# Mutations in a minibinder against a Veg family protein

The target is a Veg family protein from Eubacteriales.

Target sequence: MNEIKRIRRSVESILGKKVHLTTNVGRNTFVEAQGVITSAYPNLFTVTLEDGQNNDQVISYTYSDVLTSTVVVKII

Starting minibinder sequence: SSIIDEIKDLIIEIIILAILLAQIGEELIELLEDGKASKKIIKTVYKTYRKKVRRFRKVVRELKEAIAKLQ

In silico complex, binder last:
Amino acid sequence: MNEIKRIRRSVESILGKKVHLTTNVGRNTFVEAQGVITSAYPNLFTVTLEDGQNNDQVISYTYSDVLTSTVVVKII
Amino acid sequence: SSIIDEIKDLIIEIIILAILLAQIGEELIELLEDGKASKKIIKTVYKTYRKKVRRFRKVVRELKEAIAKLQ
């Protein structure tokens, strides 16, 4: 079973969509952010964050991060 | 038995992290060779790589500690 390929396809299908992200940054600490999925690469994707003043901050996640729920992505 | 299971799980996690680091490394090389990726994108991917390196090092330390408990 190749769940990573399914996750990659799902991310590709929502390129350009606004998303809400909940990221487990360790020690039961969760960081929430909103942004737009701007690129999908074979092993990772990027999100351009919307922080209310400047939306040029970019972060990336591996598809493994989605598989393990290290990041949870919700379309808004 | 319990410590053996812990050691097994740690080794499996290390293997998975090593594979992930190789994949991110290949991606970073491809972005650099492509020449189309912005410096911002390259730095972002590098940050992700470094987060995984930190996790890898942590799991290796945990394995060392678990091995020490065998005796």

All structures and effects on binding described here come from computational prediction, not from laboratory measurement.

## p.Glu27Ser/p.Ile41Val/p.Thr44Asn

Binder Glu27, in helix 1, hydrogen-bonds to target Asn43 and lies against Tyr41 and Pro42. In helix 2, binder Ile41 touches target Tyr41, while binder Thr44 rests along the target's Val58–Ser60 strand, hydrogen-bonding to the Val58 backbone. Mutating all three gives a poorer predicted binder. No reliable complex emerges, and the responsible mutation cannot be singled out.

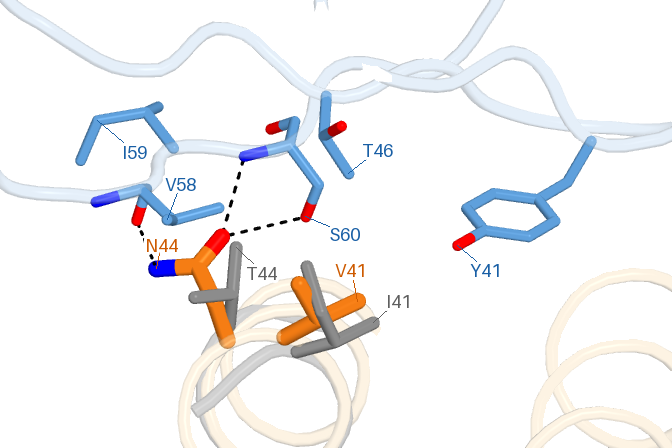
Binder p.Thr44Asn/p.Ile41Val near target Tyr41, Thr46 and Val58–Ser60, with old side chains gray, new ones orange and target residues blue. Here and below, any dashes link polar atoms that lie close in one sampled model; the discussion ignores those that don't recur across predictions.

## p.Thr44His

This candidate changes only binder Thr44, which sits against the target strand. Predicted affinity is much lower. The binding mode becomes uncertain, possibly because an imidazole ring is too bulky for this close approach.

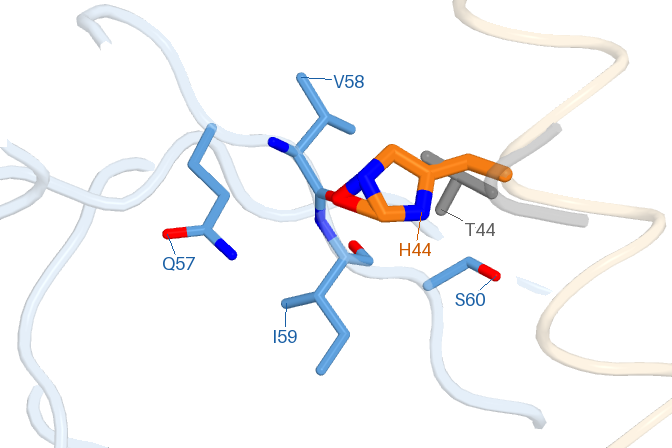
Binder p.Thr44His beside target Gln57, Val58, Ile59 and Ser60.

## p.Lys52Gly

Lys52, in binder helix 2, forms a salt bridge with target Asp65. With glycine here, the candidate is less likely to bind, by the model. It has no dependable placement, plausibly because glycine removes the charge and also favors a helix poorly.

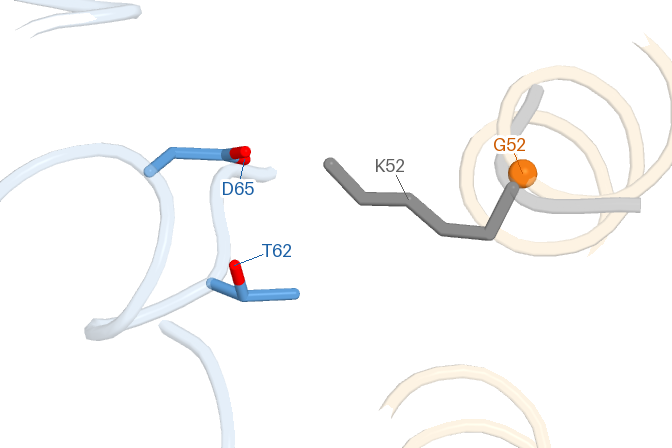
Binder p.Lys52Gly with target Thr62 and Asp65.

## p.Ala18Leu

Ala18, in binder helix 1, has no lasting contact with the target. Its replacement is predicted to be neutral. Leucine makes no consistent contact either, so the added bulk apparently stays clear of the interface. The starting design remains the parent sequence.

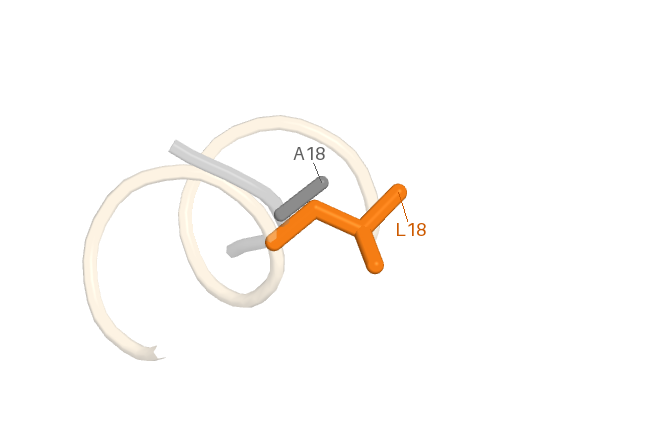
Binder p.Ala18Leu, with no target residue near enough to draw.

## p.Ile24Thr

Binder Ile24, in helix 1, leans on target Thr62. The threonine candidate is a poorer predicted binder. The model cannot place it with confidence; threonine keeps the branched shape but probably offers too little nonpolar surface.

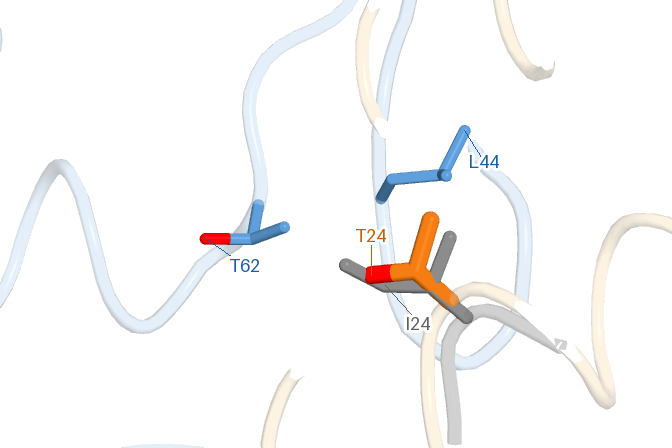
Binder p.Ile24Thr with target Leu44 and Thr62.

## p.Glu27Tyr/p.Leu31Val/p.Thr44His

Binder Glu27 and Leu31 both meet the target's Tyr41–Asn43 loop, Leu31 through Tyr41, while binder Thr44 meets the strand. The combination is predicted to be strongly deleterious. No trustworthy complex results. Since p.Thr44His alone causes a large predicted loss, little can be inferred about the other two mutations.

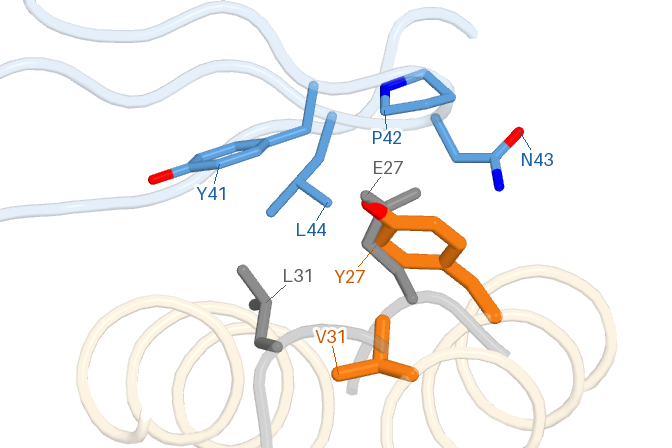
Binder p.Glu27Tyr/p.Leu31Val with target Tyr41, Pro42, Asn43 and Leu44.

## p.Glu27Lys

This mutation reverses the charge of binder Glu27, which hydrogen-bonds to both the backbone and side chain of target Asn43. The candidate is far less likely to bind, by the model. Its position on the target is unresolved, perhaps because the lysine amine cannot accept hydrogen bonds as a carboxylate does.

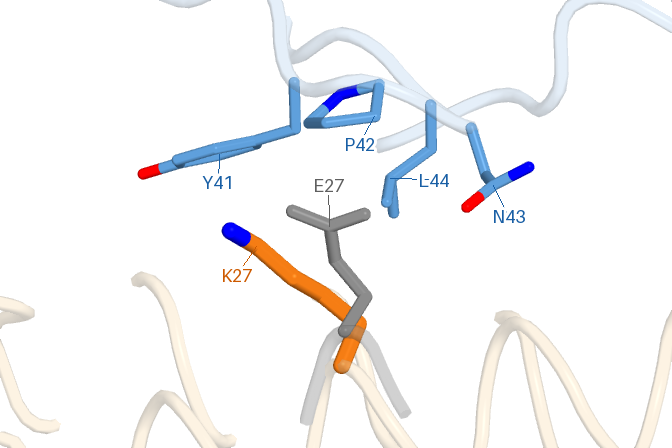
Binder p.Glu27Lys with target Tyr41, Pro42, Asn43 and Leu44.

## p.Ile24Gly

Glycine removes the entire side chain with which binder Ile24 touches target Thr62. Predicted affinity is much lower. No convincing arrangement is found. The loss exceeds that with threonine, consistent with a need for nonpolar bulk, although glycine may also loosen the helix.

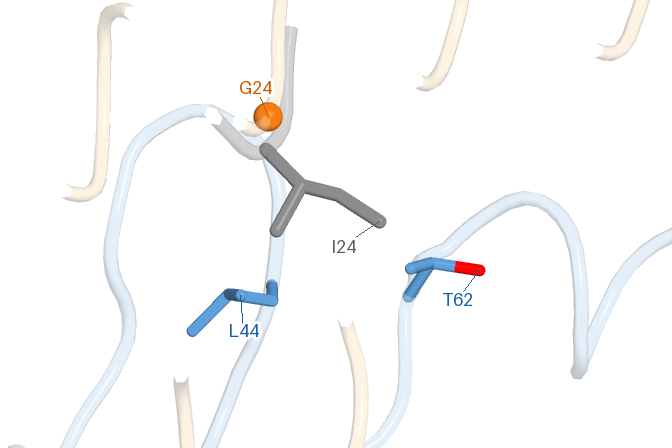
Binder p.Ile24Gly, laid onto the parent's pose, with target Leu44 and Thr62.

## p.Lys52Ser

Here a short hydroxyl side chain replaces binder Lys52, the partner of target Asp65. The result is a much poorer predicted binder. Like the glycine candidate, it lacks a reliable complex, suggesting that the salt bridge matters. The contacts do not explain why serine fares worse than glycine.

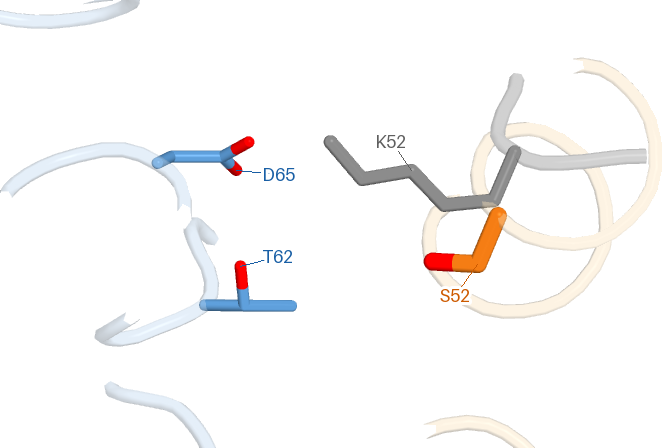
Binder p.Lys52Ser with target Thr62 and Asp65.

## p.Leu31Phe

Binder Leu31, late in helix 1, rests against target Tyr41. Phenylalanine is predicted to be beneficial, and this candidate becomes the parent sequence. Phe31 keeps the contact, and its ring probably offers the tyrosine a broader surface. Elsewhere, binder Thr48 reaches target Leu44, and binder Thr44 gains a hydrogen bond to the target's Ser60 backbone while leaving Ile59.

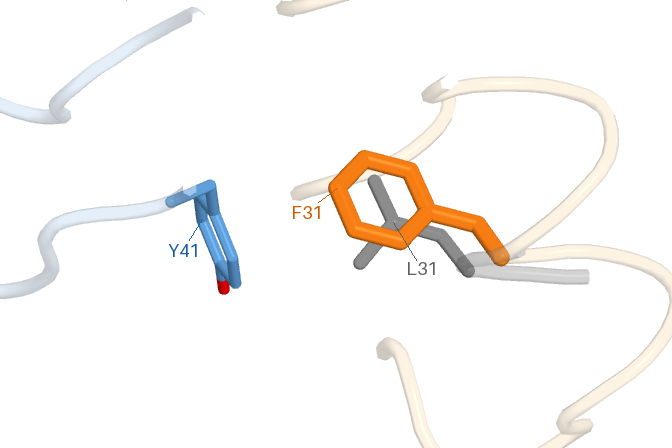
Binder p.Leu31Phe with target Tyr41.

## p.Glu27Asp

In the new parent sequence, binder Glu27 touches target Pro42 and Leu44 and hydrogen-bonds to Asn43. Shortened by one methylene, it gives a candidate that is more likely to bind, by the model, and is carried forward alongside Phe31.

Asp27 retains these interactions and also nestles against Asn43. The backbone of binder Gln23 now hydrogen-bonds to target Asn43, and binder Ile24 reaches target Leu44. The shorter acid may let helix 1 settle closer to the loop.

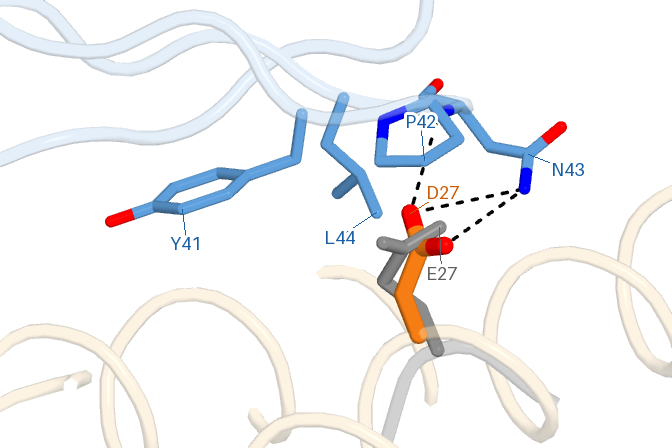
Binder p.Glu27Asp with target Tyr41, Pro42, Asn43 and Leu44.

## p.Leu20Gln

Leu20, in binder helix 1, covers target Thr62 and Ser64. Predicted affinity is far lower with glutamine. Gln20 touches and hydrogen-bonds to Ser64 but leaves Thr62. Binder Thr44 gains contact with target Ser60 yet loses its backbone hydrogen bond to it, while binder Asp27 and Ile41 part from target Leu44 and Thr46, respectively. A new polar bond apparently cannot compensate for leucine's nonpolar fit.

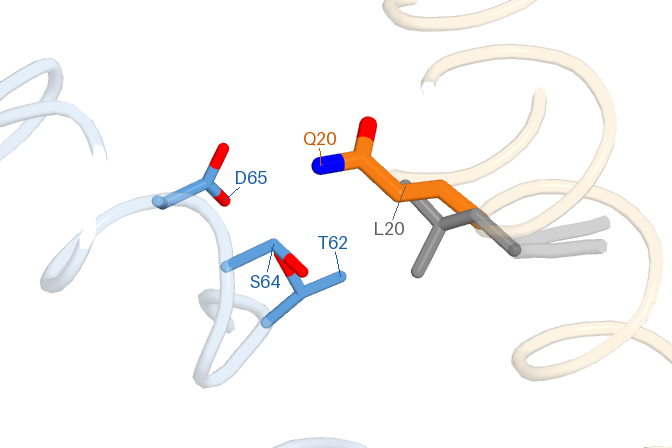
Binder p.Leu20Gln with target Thr62, Ser64 and Asp65.

## p.Asp27Thr

Binder Asp27 lies along target Pro42, Asn43 and Leu44, hydrogen-bonding to Asn43. Exchanging it for threonine is predicted to be deleterious. Thr27 touches only Leu44, and binder Ile24 and Thr48 both lose that target residue. Given the results with glutamate and lysine, the loop seems to favor a carboxylate, with shortness alone insufficient.

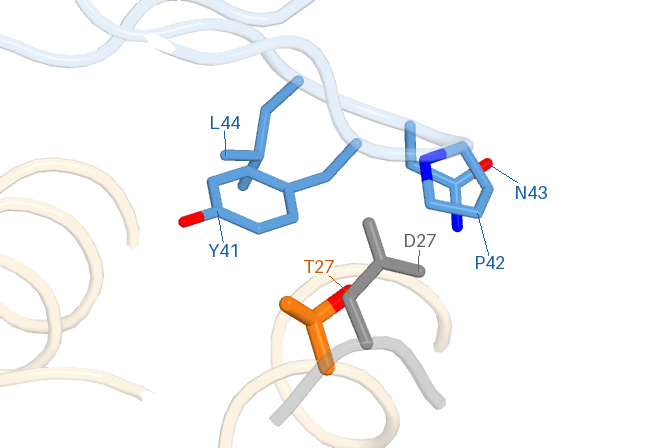
Binder p.Asp27Thr with target Tyr41, Pro42, Asn43 and Leu44.

## p.Leu20Phe

An aromatic ring replaces binder Leu20 over target Thr62 and Ser64. By the model, this candidate is much less likely to bind. It has no well-defined binding mode. Considered with glutamine, this suggests that the site needs leucine's size and shape as well as its hydrophobicity.

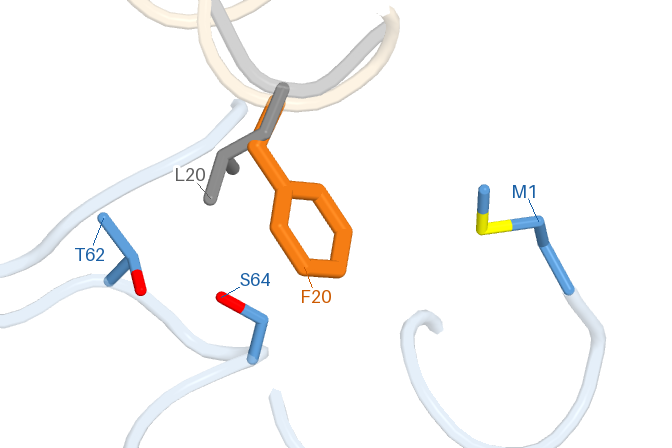
Binder p.Leu20Phe with target Met1, Thr62 and Ser64.

## p.Asp9Arg/p.Tyr46Glu/p.Arg61Glu

Binder Asp9, in helix 1, and binder Tyr46 and Arg61, in helix 2, make no persistent target contacts. The triple mutant is a better predicted binder and becomes the parent sequence, retaining Asp27 and Phe31.

The new residues also stay off the target, although binder Thr44 gains packing and a side-chain hydrogen bond with target Ser60. An indirect effect on the helices is possible, but the contacts establish no cause, and no single mutation can be credited.

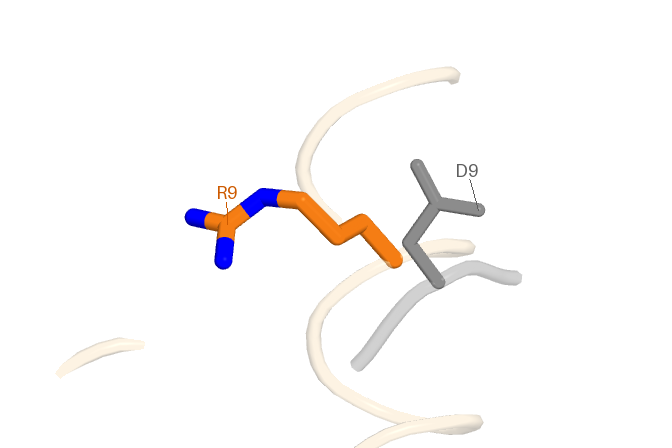
Binder p.Asp9Arg, with no target residue within drawing range.

## p.Thr48Gly

Thr48, in binder helix 2, touches target Leu44 and hydrogen-bonds to the backbone and side chain of target Ser60. Glycine is predicted to be highly deleterious. The complex becomes uncertain, probably because both the hydroxyl and the packing surface disappear from a now more flexible helix.

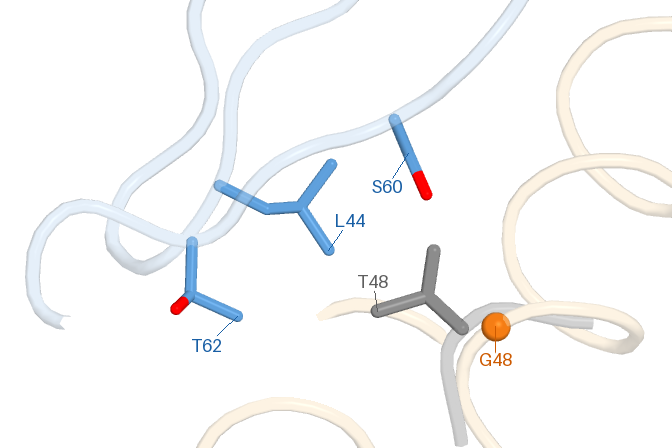
Binder p.Thr48Gly with target Leu44, Ser60 and Thr62.

## p.Gln23His/p.Asp27Ser/p.Thr44Met

Binder Gln23 and Asp27 engage target Asn43, while binder Thr44 hydrogen-bonds to target Val58 and Ser60. With all three replaced, predicted affinity is much lower. The model finds no credible placement. Losing the carboxylate and crowding the strand would each fit earlier candidates, but their contributions cannot be separated.

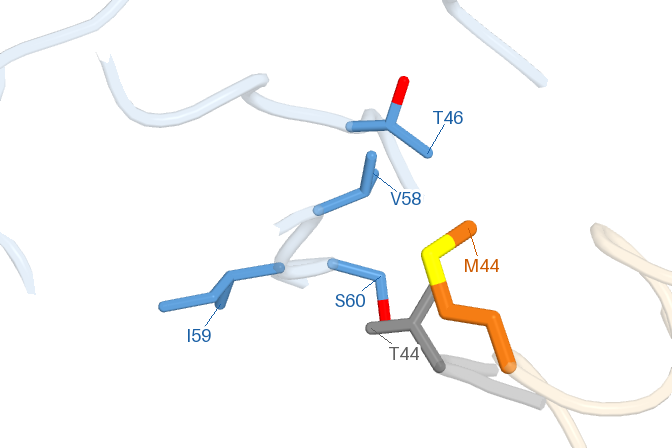
Binder p.Thr44Met with target Thr46, Val58, Ile59 and Ser60.

## p.Ala37Val/p.Thr44Ala/p.Arg55Met

Binder Ala37, in the connecting loop, and Arg55, in helix 2, lack stable target contacts, whereas binder Thr44 bonds to the Val58–Ser60 strand. Together these mutations are predicted to be neutral, and the parent sequence is retained.

Val37 grazes target Tyr41, and Met55 stays clear. Binder Ala44 touches target Val58 and Ile59 and keeps a hydrogen bond from its own backbone to Ser60. Binder Leu20 and Ile41 lose target Ser64 and Thr46, respectively. Small size may matter more than the hydroxyl at binder position 44, although the accompanying mutations could mask a cost.

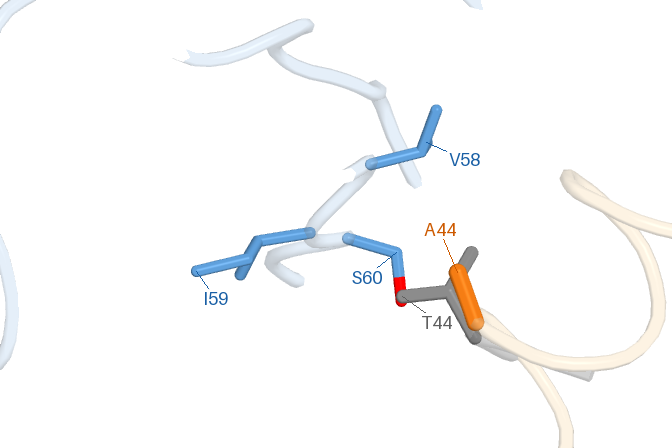
Binder p.Thr44Ala with target Val58, Ile59 and Ser60.

## The resulting design

The best design carries p.Asp9Arg/p.Glu27Asp/p.Leu31Phe/p.Tyr46Glu/p.Arg61Glu. It is a far better predicted binder than the starting design, with a confidently modelled interface.

Final minibinder sequence: SSIIDEIKRLIIEIIILAILLAQIGEDLIEFLEDGKASKKIIKTVEKTYRKKVRRFRKVVEELKEAIAKLQ

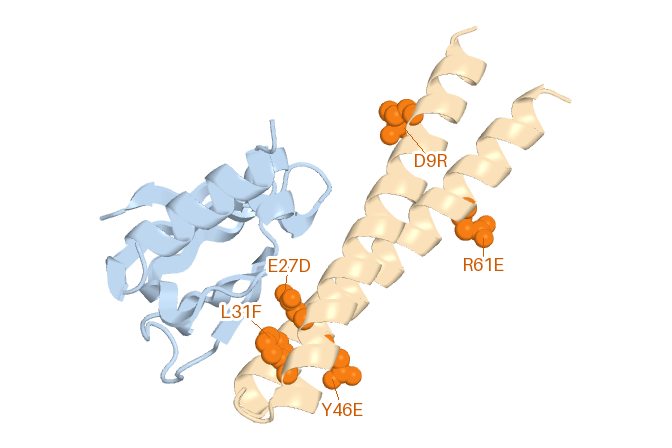
The final complex, with the target pale blue, the binder pale orange and side chains that differ from the start as orange spheres.

## What the target wants from a binder

On binder helix 1, the predictions favor leucine at position 20 against target Thr62 and Ser64, and a bulky aliphatic residue at 24 against target Leu44 and Thr62. They prefer a short acid at binder position 27 to hydrogen-bond with target Asn43, and an aromatic ring at 31 against target Tyr41.

On binder helix 2, they favor a small residue at 44 beside the target strand, threonine at 48 to bond with target Ser60, and lysine at 52 to pair with target Asp65. Binder Gln23, Lys40, Ile41 and Val45 also contact the target, but none is tested alone.

The predictions argue against glutamine or phenylalanine at binder position 20, smaller residues at 24, lysine or threonine at 27, bulk at 44, glycine at 48 and loss of the positive charge at 52.